# Editing a minibinder against a Lachnospiraceae histidine kinase

The target was a histidine kinase from Lachnospiraceae, possibly a single domain of it.

Target sequence: MTQWKRLNSESSDYVIKNYDLDLIIKQAIHKYAPQFIHRKIRLYYPPVSIQVLTDEKWLLFIIEQVLSNSIKYTRQGSVTISVTPDKVLKIKDTGIGIAPEDVPRIFEKGFTGYNGRADKKSTGLGLYLCKQAAERLSHKISAESAPNTGTTISIDLHTDESIAN

Starting minibinder: MTYEVLARDGDRYLLRDEDGEVHWYEAYVTIREPDGTELIYAEKDGTTPAAAIIDPAGRATSIPL

Folding the sequences together gives this model.
Amino acid sequence: MTQWKRLNSESSDYVIKNYDLDLIIKQAIHKYAPQFIHRKIRLYYPPVSIQVLTDEKWLLFIIEQVLSNSIKYTRQGSVTISVTPDKVLKIKDTGIGIAPEDVPRIFEKGFTGYNGRADKKSTGLGLYLCKQAAERLSHKISAESAPNTGTTISIDLHTDESIAN
Amino acid sequence: MTYEVLARDGDRYLLRDEDGEVHWYEAYVTIREPDGTELIYAEKDGTTPAAAIIDPAGRATSIPL
């Protein structure tokens, strides 16, 4: 699989088309499956049959960054990928969660929070880049979380054709 | 190369290979299609990453991992 290139090199060229969301999700799952096995974290994904107007490379990048974070912050438990009928992609983990004061800040450039500083692998750039990519694709990204409960990242992929005129 | 699903309990599968040997698969990634076909990414026999497609009739086919 061609590796995702850095944002500041080749990612400025967007190819916006309708893509099969199921195939994009499955690409991310296949890449991270060995890590789920190694970490003994379960992943569940009920497949969907929907098309989304997006850039395949950037949406894949967003999904990969969110999965990577869910693996990083889940000691044992599970991750569930689901898609609502109105095209909201949800990635929910049962990890350590995010402190309430940090939830509004997780998409800020360089933000690592207290948990991120304890994890020396965190640079604070992954979710920031997800936010930048989502905005350029007109996707809304948001988070719900509580300590010791887990985190849900939601990506609203809906496109309203009425705004095209 | 067809494997047979002998038993299943949740995320654990007992598969018999073409040589008649029985293996335990513990699935950590499960994708279940509407037609009942499952793609699993599993730990085989407690040590080895493996993947399989399992059809609704309980036959399994290996895939590269």

All structures and binding outcomes here were predicted by computation, not measured.

## Y28A/V29P

In the starting design, the first parent, binder Tyr28 lay against target Ile37, Lys40 and Arg42 and paired its backbone with target Leu43. Binder Val29 touched target Ala33, Phe36 and Leu43. The candidate scored far below the parent and had no reliable pose. Losing the ring and placing proline in the pairing strand could each have been responsible.

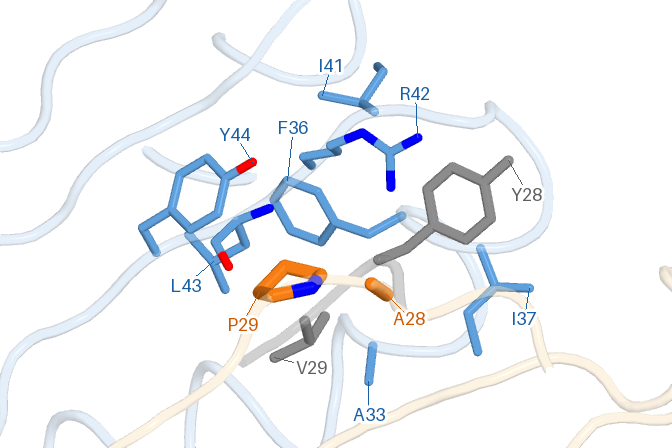
Y28A/V29P overlaid on the parent's pose near target Phe36, Ile37 and Leu43, with old side chains gray, new ones orange and target residues blue. Only one of the repeated predictions is pictured each time, with dashes for its possible hydrogen bonds; a bond that most other predictions lack is treated as absent in the text.

## Y28L/G36D/Y41L/E43D

Besides Tyr28, these edits replaced binder Tyr41, which hydrogen-bonded to target His30 and touched Ala33; binder Glu43, salt-bridged to target Lys40; and binder Gly36, which lacked steady contacts. Predicted affinity was far lower. No dependable complex emerged, perhaps because leucine could not replace either aromatic ring.

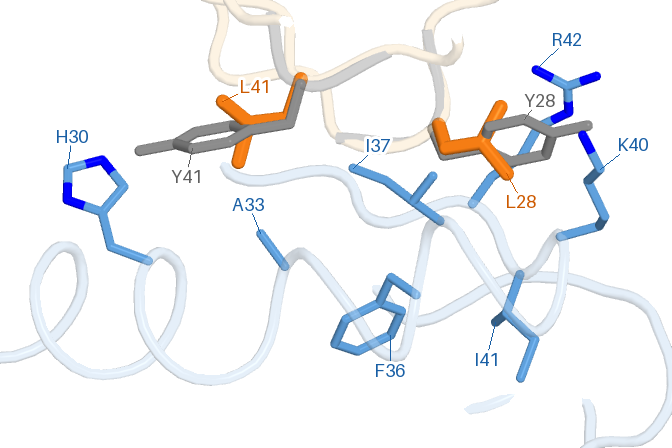
Y28L and Y41L near target His30, Ala33, Ile37 and Arg42.

## E26R/A27Q/T30I/E43K

Binder Glu26 and Glu43 formed salt bridges with target Arg42 and Lys40, respectively, while binder Ala27 and Thr30 hydrogen-bonded through their backbones to target Arg42 and Leu43. The edits were predicted to weaken binding greatly. Docking became uncertain; repulsion between the new Arg26 and target Arg42 was one possible cause.

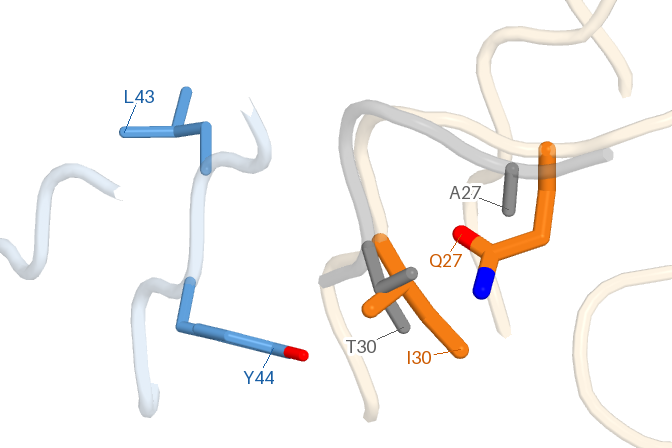
T30I and A27Q beside target Leu43 and Tyr44.

## E26A/I31P/E33Y/P49R

Binder Ile31 nestled among target Lys26, Ile29, Tyr45 and Pro47. Binder Glu26 and Glu33 paired with target Arg42 and Lys26, and binder Pro49 grazed target Ile37. The candidate scored far below the parent, without a credible pose. It had given up both salt bridges and put proline in the contacting strand, so blame could not be apportioned.

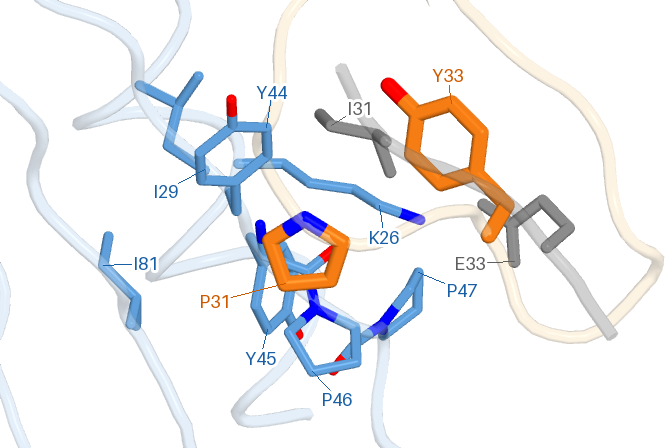
I31P and E33Y overlaid on the parent's pose near target Lys26, Ile29, Tyr45 and Pro47.

## I31M/R32Q

These edits changed binder Ile31 and its neighbor Arg32, which only brushed target Tyr45 and Pro47. Predicted affinity fell sharply. Met31 reached the same target residues as isoleucine, and Gln32 stayed peripheral, so the contacts did not explain the loss. Flexible methionine may have fitted less snugly.

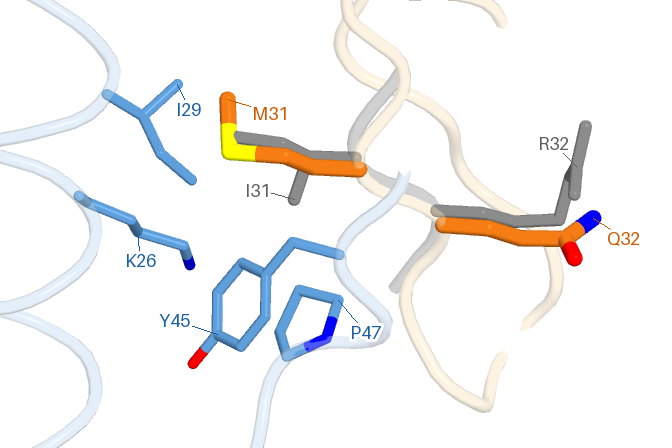
I31M/R32Q near target Lys26, Ile29, Tyr45 and Pro47.

## E43W/L65F

Binder Glu43 paired with target Lys40, and binder Leu65 scarcely reached target Ile37. The edits were expected to reduce affinity. Trp43 touched target Ile37 and His38 and hydrogen-bonded to the former's backbone, Phe65 met target Ala33, Pro34 and Ile37, and binder Arg32 gained backbone pairing with target Tyr45. The salt bridge was lost, and the added contacts did not yield a better design.

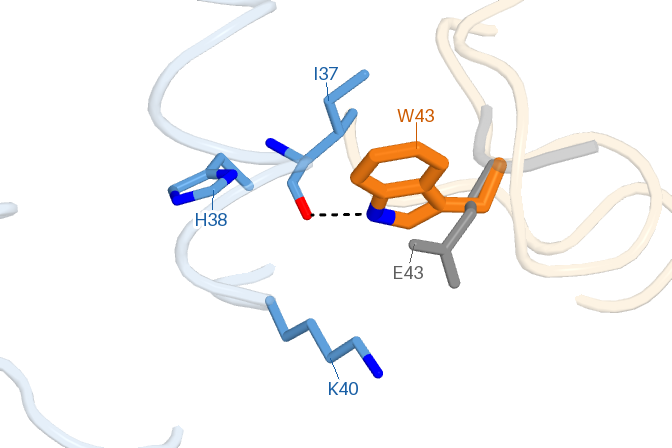
E43W beside target Ile37, His38 and Lys40.

## Y41W/A42R

Binder Tyr41 rested on target His30 and Ala33, while binder Ala42 grazed target Ile37. The candidate scored far below the parent. It found no convincing pose, possibly because two larger side chains crowded the target helix.

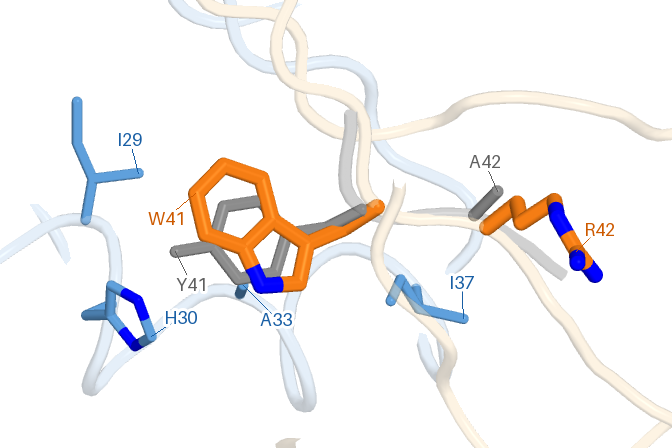
Y41W/A42R near target His30, Ala33 and Ile37.

## Y41I/E43D

The edits replaced the binder residues that bonded to target His30 and Lys40. They were predicted to weaken binding greatly. Ile41 touched only target Ala33 and Asp43 only target Ile37, although binder Val29 gained target Ile29. The shorter side chains apparently could not reach their polar partners.

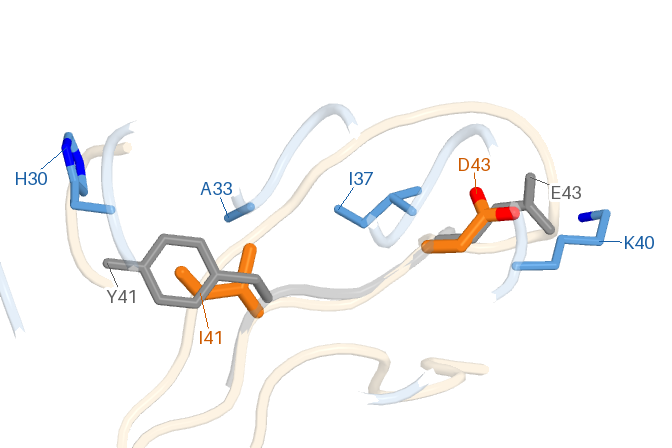
Y41I/E43D near target His30, Ala33, Ile37 and Lys40.

## I40F/T47G

Neither binder Ile40, in a strand, nor Thr47, in a loop, touched the target steadily. The candidate scored above the parent and replaced it. The new residues also lacked steady contacts, so any benefit was presumably indirect, perhaps through the binder's own fold.

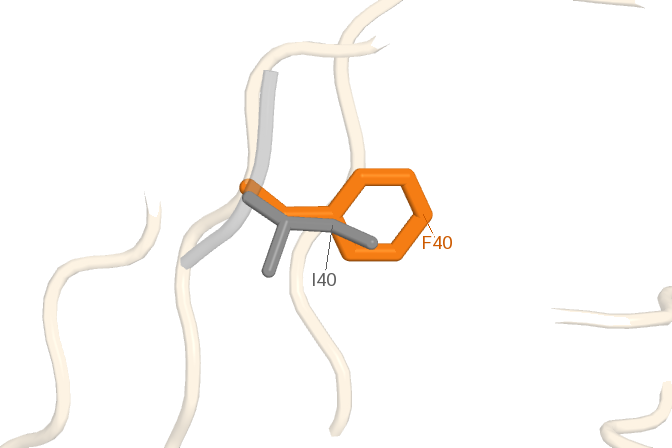
I40F, with no target residue close enough to be drawn.

## V29M/I31L/Y41S/A42K

In the new parent, binder Val29 touched target Leu43, while binder Ile31, Tyr41 and Ala42 retained their earlier contacts. Predicted affinity was far lower, and the pose was unreliable. Reshaping the hydrophobic contacts while removing the ring beside target His30 probably disturbed too much at once.

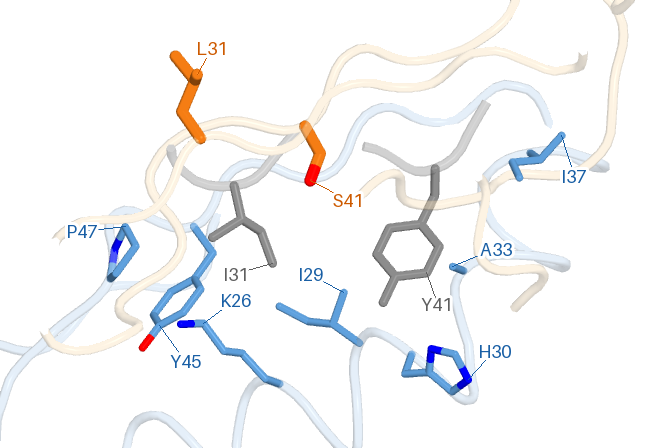
I31L and Y41S overlaid on the parent's pose near target Ile29, His30, Ala33 and Tyr45.

## I31V/Y41F

These edits trimmed a carbon from binder Ile31, beside target Lys26 and Ile29, and the hydroxyl from binder Tyr41, bonded to target His30. They were expected to reduce affinity greatly. Val31 kept only target Tyr45 and Pro47, and Phe41 packed without the hydrogen bond. Either loss may have mattered, despite binder Val29 regaining target Ala33 and Phe36.

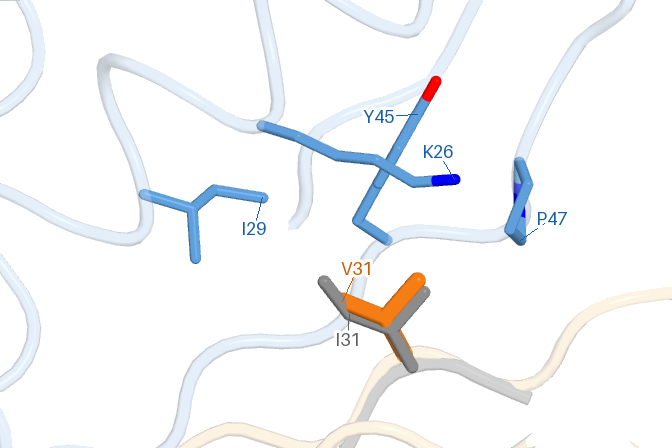
I31V among target Lys26, Ile29, Tyr45 and Pro47.

## Y28F/A42Q

Binder Tyr28 covered target Ile37, Lys40 and Arg42, and binder Ala42 lightly touched the same Ile37. The candidate scored far below the parent and could not be placed reliably. Since phenylalanine preserved the ring, the larger Gln42 seemed the likelier cause.

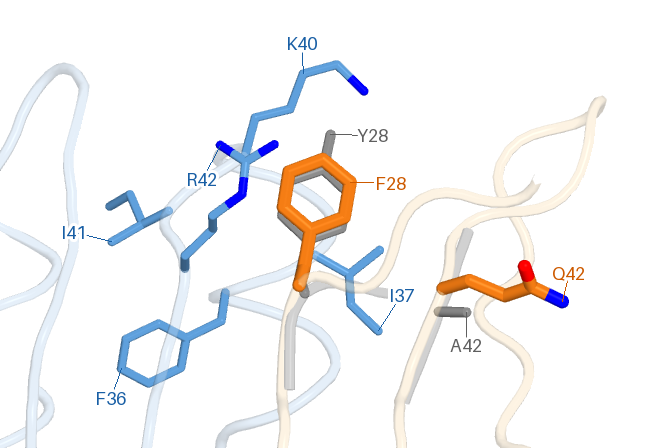
Y28F/A42Q near target Ile37, Lys40 and Arg42.

## Y28F/E33D

Here the Tyr28 edit accompanied shortening of binder Glu33, which paired with target Lys26, touched Pro47 and lay near the like-charged Asp22. Predicted affinity was essentially unchanged, and the parent stayed. Phe28 reproduced the tyrosine's contacts, and Asp33 kept the salt bridge but left target Pro47. The hydroxyl at 28 appeared dispensable, strengthening the suspicion against Gln42.

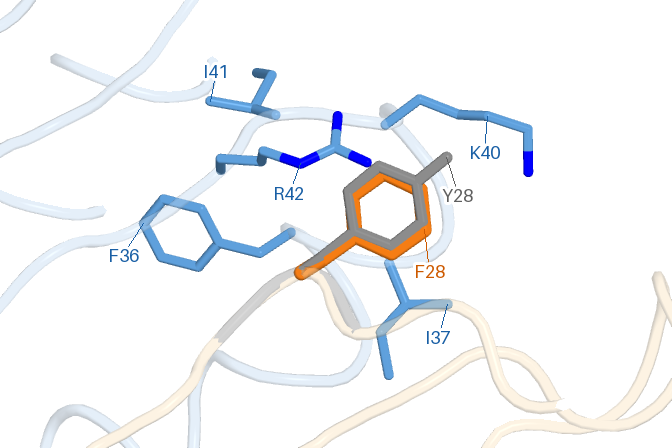
Y28F beside target Ile37, Lys40 and Arg42.

## Y28S/R32K/Y41F/E43D

The edits altered both binder tyrosines, which faced target Ile37 and His30, along with binder Arg32, barely reaching target Pro47, and binder Glu43, paired with target Lys40. The candidate scored far below the parent. Ser28 kept its backbone pairing and touched target Phe36 and Ile37, while Lys32 remained marginal. The Tyr41 hydrogen bond and the Glu26 and Glu43 salt bridges vanished, probably outweighing a new backbone hydrogen bond from binder Pro64 to target His30.

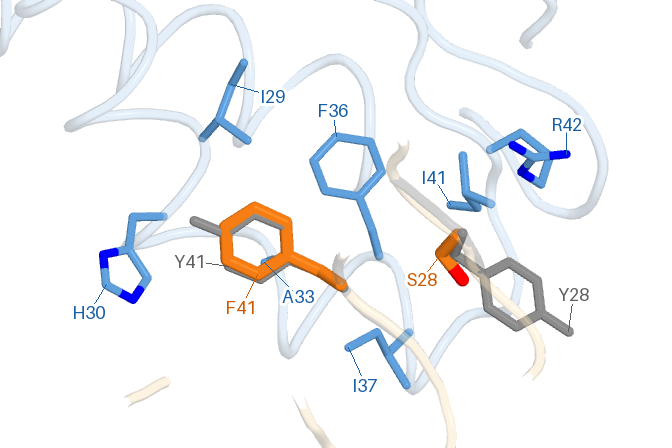
Y28S and Y41F near target His30, Ala33, Phe36 and Ile37.

## Y28F/Y41L

Binder Tyr28 lay along target Ile37, Lys40 and Arg42, and binder Tyr41 against target His30 and Ala33. The edits were predicted to weaken binding greatly, leaving no trustworthy pose. Because Phe28 had been tolerated, losing the ring and hydroxyl at 41 was the likely cause.

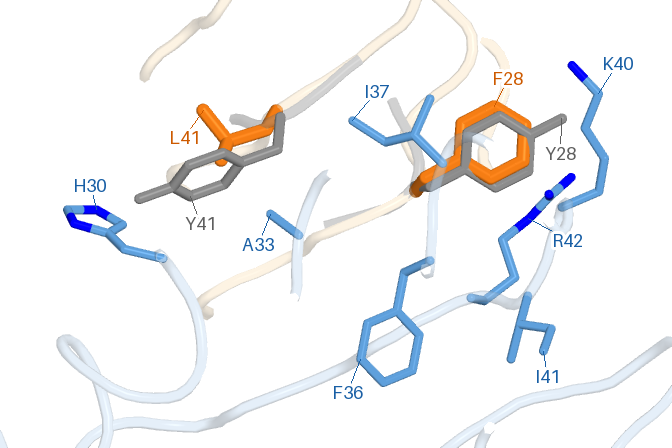
Y28F/Y41L near target His30, Ala33, Ile37 and Arg42.

## E33D/A50L

Binder Glu33 touched target Lys26 and Pro47, whereas binder Ala50 had no steady partner. Predicted affinity was higher, and the candidate became the parent. Asp33 kept the salt bridge and Leu50 made no steady contact, but binder Ile63 now packed on target His30, and binder Pro64 hydrogen-bonded to it through the backbone. E33D had brought no gain alongside Y28F, so Leu50 may have helped position the binder's tail.

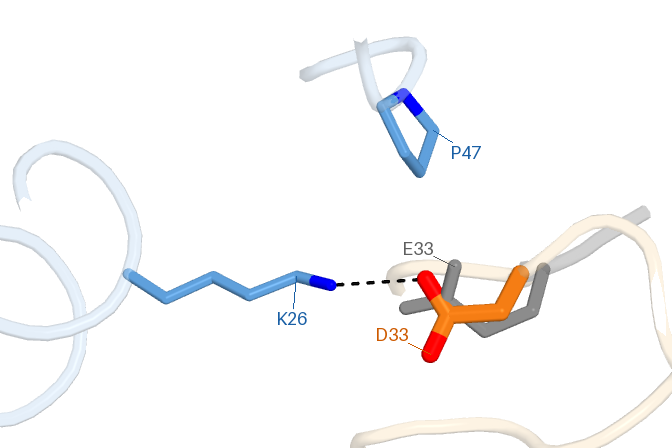
E33D near target Lys26 and Pro47.

## D11P/A27G/D33E/E43K

Binder Asp11, Asp33 and Glu43 formed salt bridges with target Arg42, Lys26 and Lys40, respectively, and binder Ala27 grazed target Arg42. The edits were expected to enhance affinity, and all were carried forward.

Pro11 packed against target Arg42, and the Gly27 backbone hydrogen-bonded to it, although binder Tyr28 lost touch with it. Glu33 kept its salt bridge, and Lys43 touched only target Ile37. Binder Pro49 gained target Pro34 and Ile37, and binder Leu65 gained target His30. No edit could be credited alone, but the salt bridges from 11 and 43 were evidently expendable in this setting.

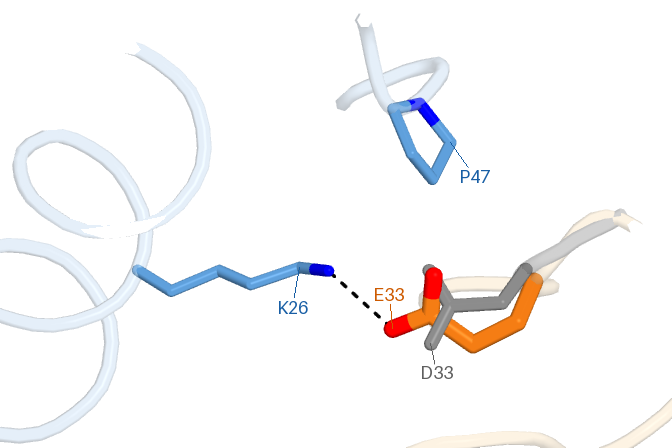
D33E near target Lys26 and Pro47.

## I31S/Y41F

Binder Ile31 filled the patch around target Ile29 and Tyr45, and binder Tyr41 still bonded to target His30. The candidate scored far below the parent, with no settled pose. Small, polar serine probably left the patch unfilled, while phenylalanine could not supply the hydrogen bond.

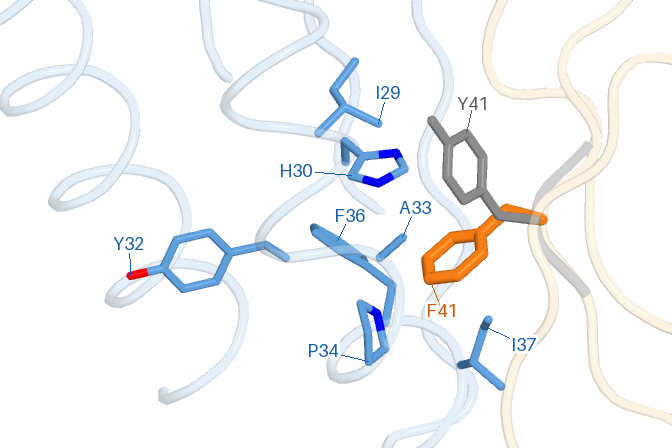
Y41F overlaid on the parent's pose near target Ile29, His30 and Ala33.

## E26P/E33D

Binder Glu26 and Glu33 were salt-bridged to target Arg42 and Lys26. Predicted affinity was far lower. Pro26 made no steady contact, and binder Pro49 and Leu65 slipped from target Pro34 and His30. Asp33 kept its bridge and had been tolerated before, which implicated E26P, through lost charge or a distorted strand.

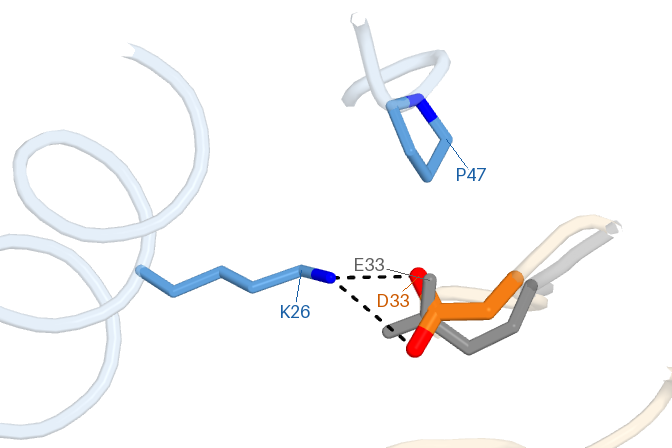
E33D beside target Lys26 and Pro47.

## The resulting design

The best design carried D11P, A27G, I40F, E43K, T47G and A50L. It scored far above the start and had a confidently predicted interface.

Final sequence: MTYEVLARDGPRYLLRDEDGEVHWYEGYVTIREPDGTELFYAKKDGGTPLAAIIDPAGRATSIPL

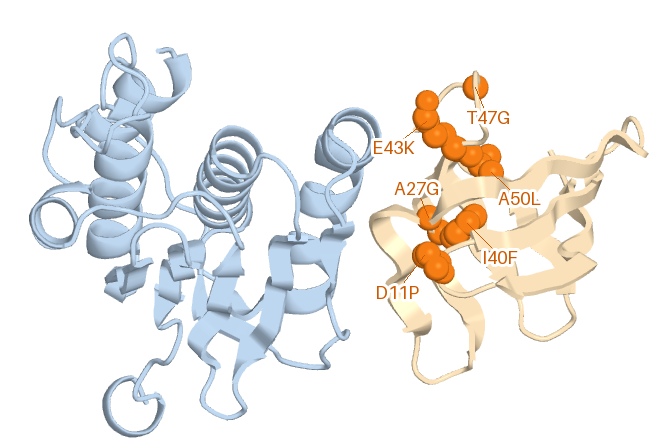
The whole final complex, with the target pale blue, the binder pale orange and side chains that differ from the start as orange spheres.

## What this target wants from a binder

The predictions favored a binder strand paired with the backbone of target Leu43. Along it, they favored an acid at 26 for target Arg42, an aromatic ring at 28 against target Ile37 and Lys40, and valine at 29 against target Leu43. Isoleucine suited position 31, among target Lys26, Ile29, Tyr45 and Pro47, and either acid served at 33, opposite target Lys26.

On the next strand, they favored tyrosine at 41, packing and hydrogen-bonding to target His30, and a small residue at 42. Contacts from the binder's tail to target His30 accompanied the later gains, while the salt bridges from 11 and 43 could be traded away.

Every candidate that replaced binder Glu26, Ile31 or Tyr41, enlarged Ala42, removed the ring at 28 or put proline into the pairing strand scored far below its parent. The predictions therefore argued against those edits, although none was tested alone.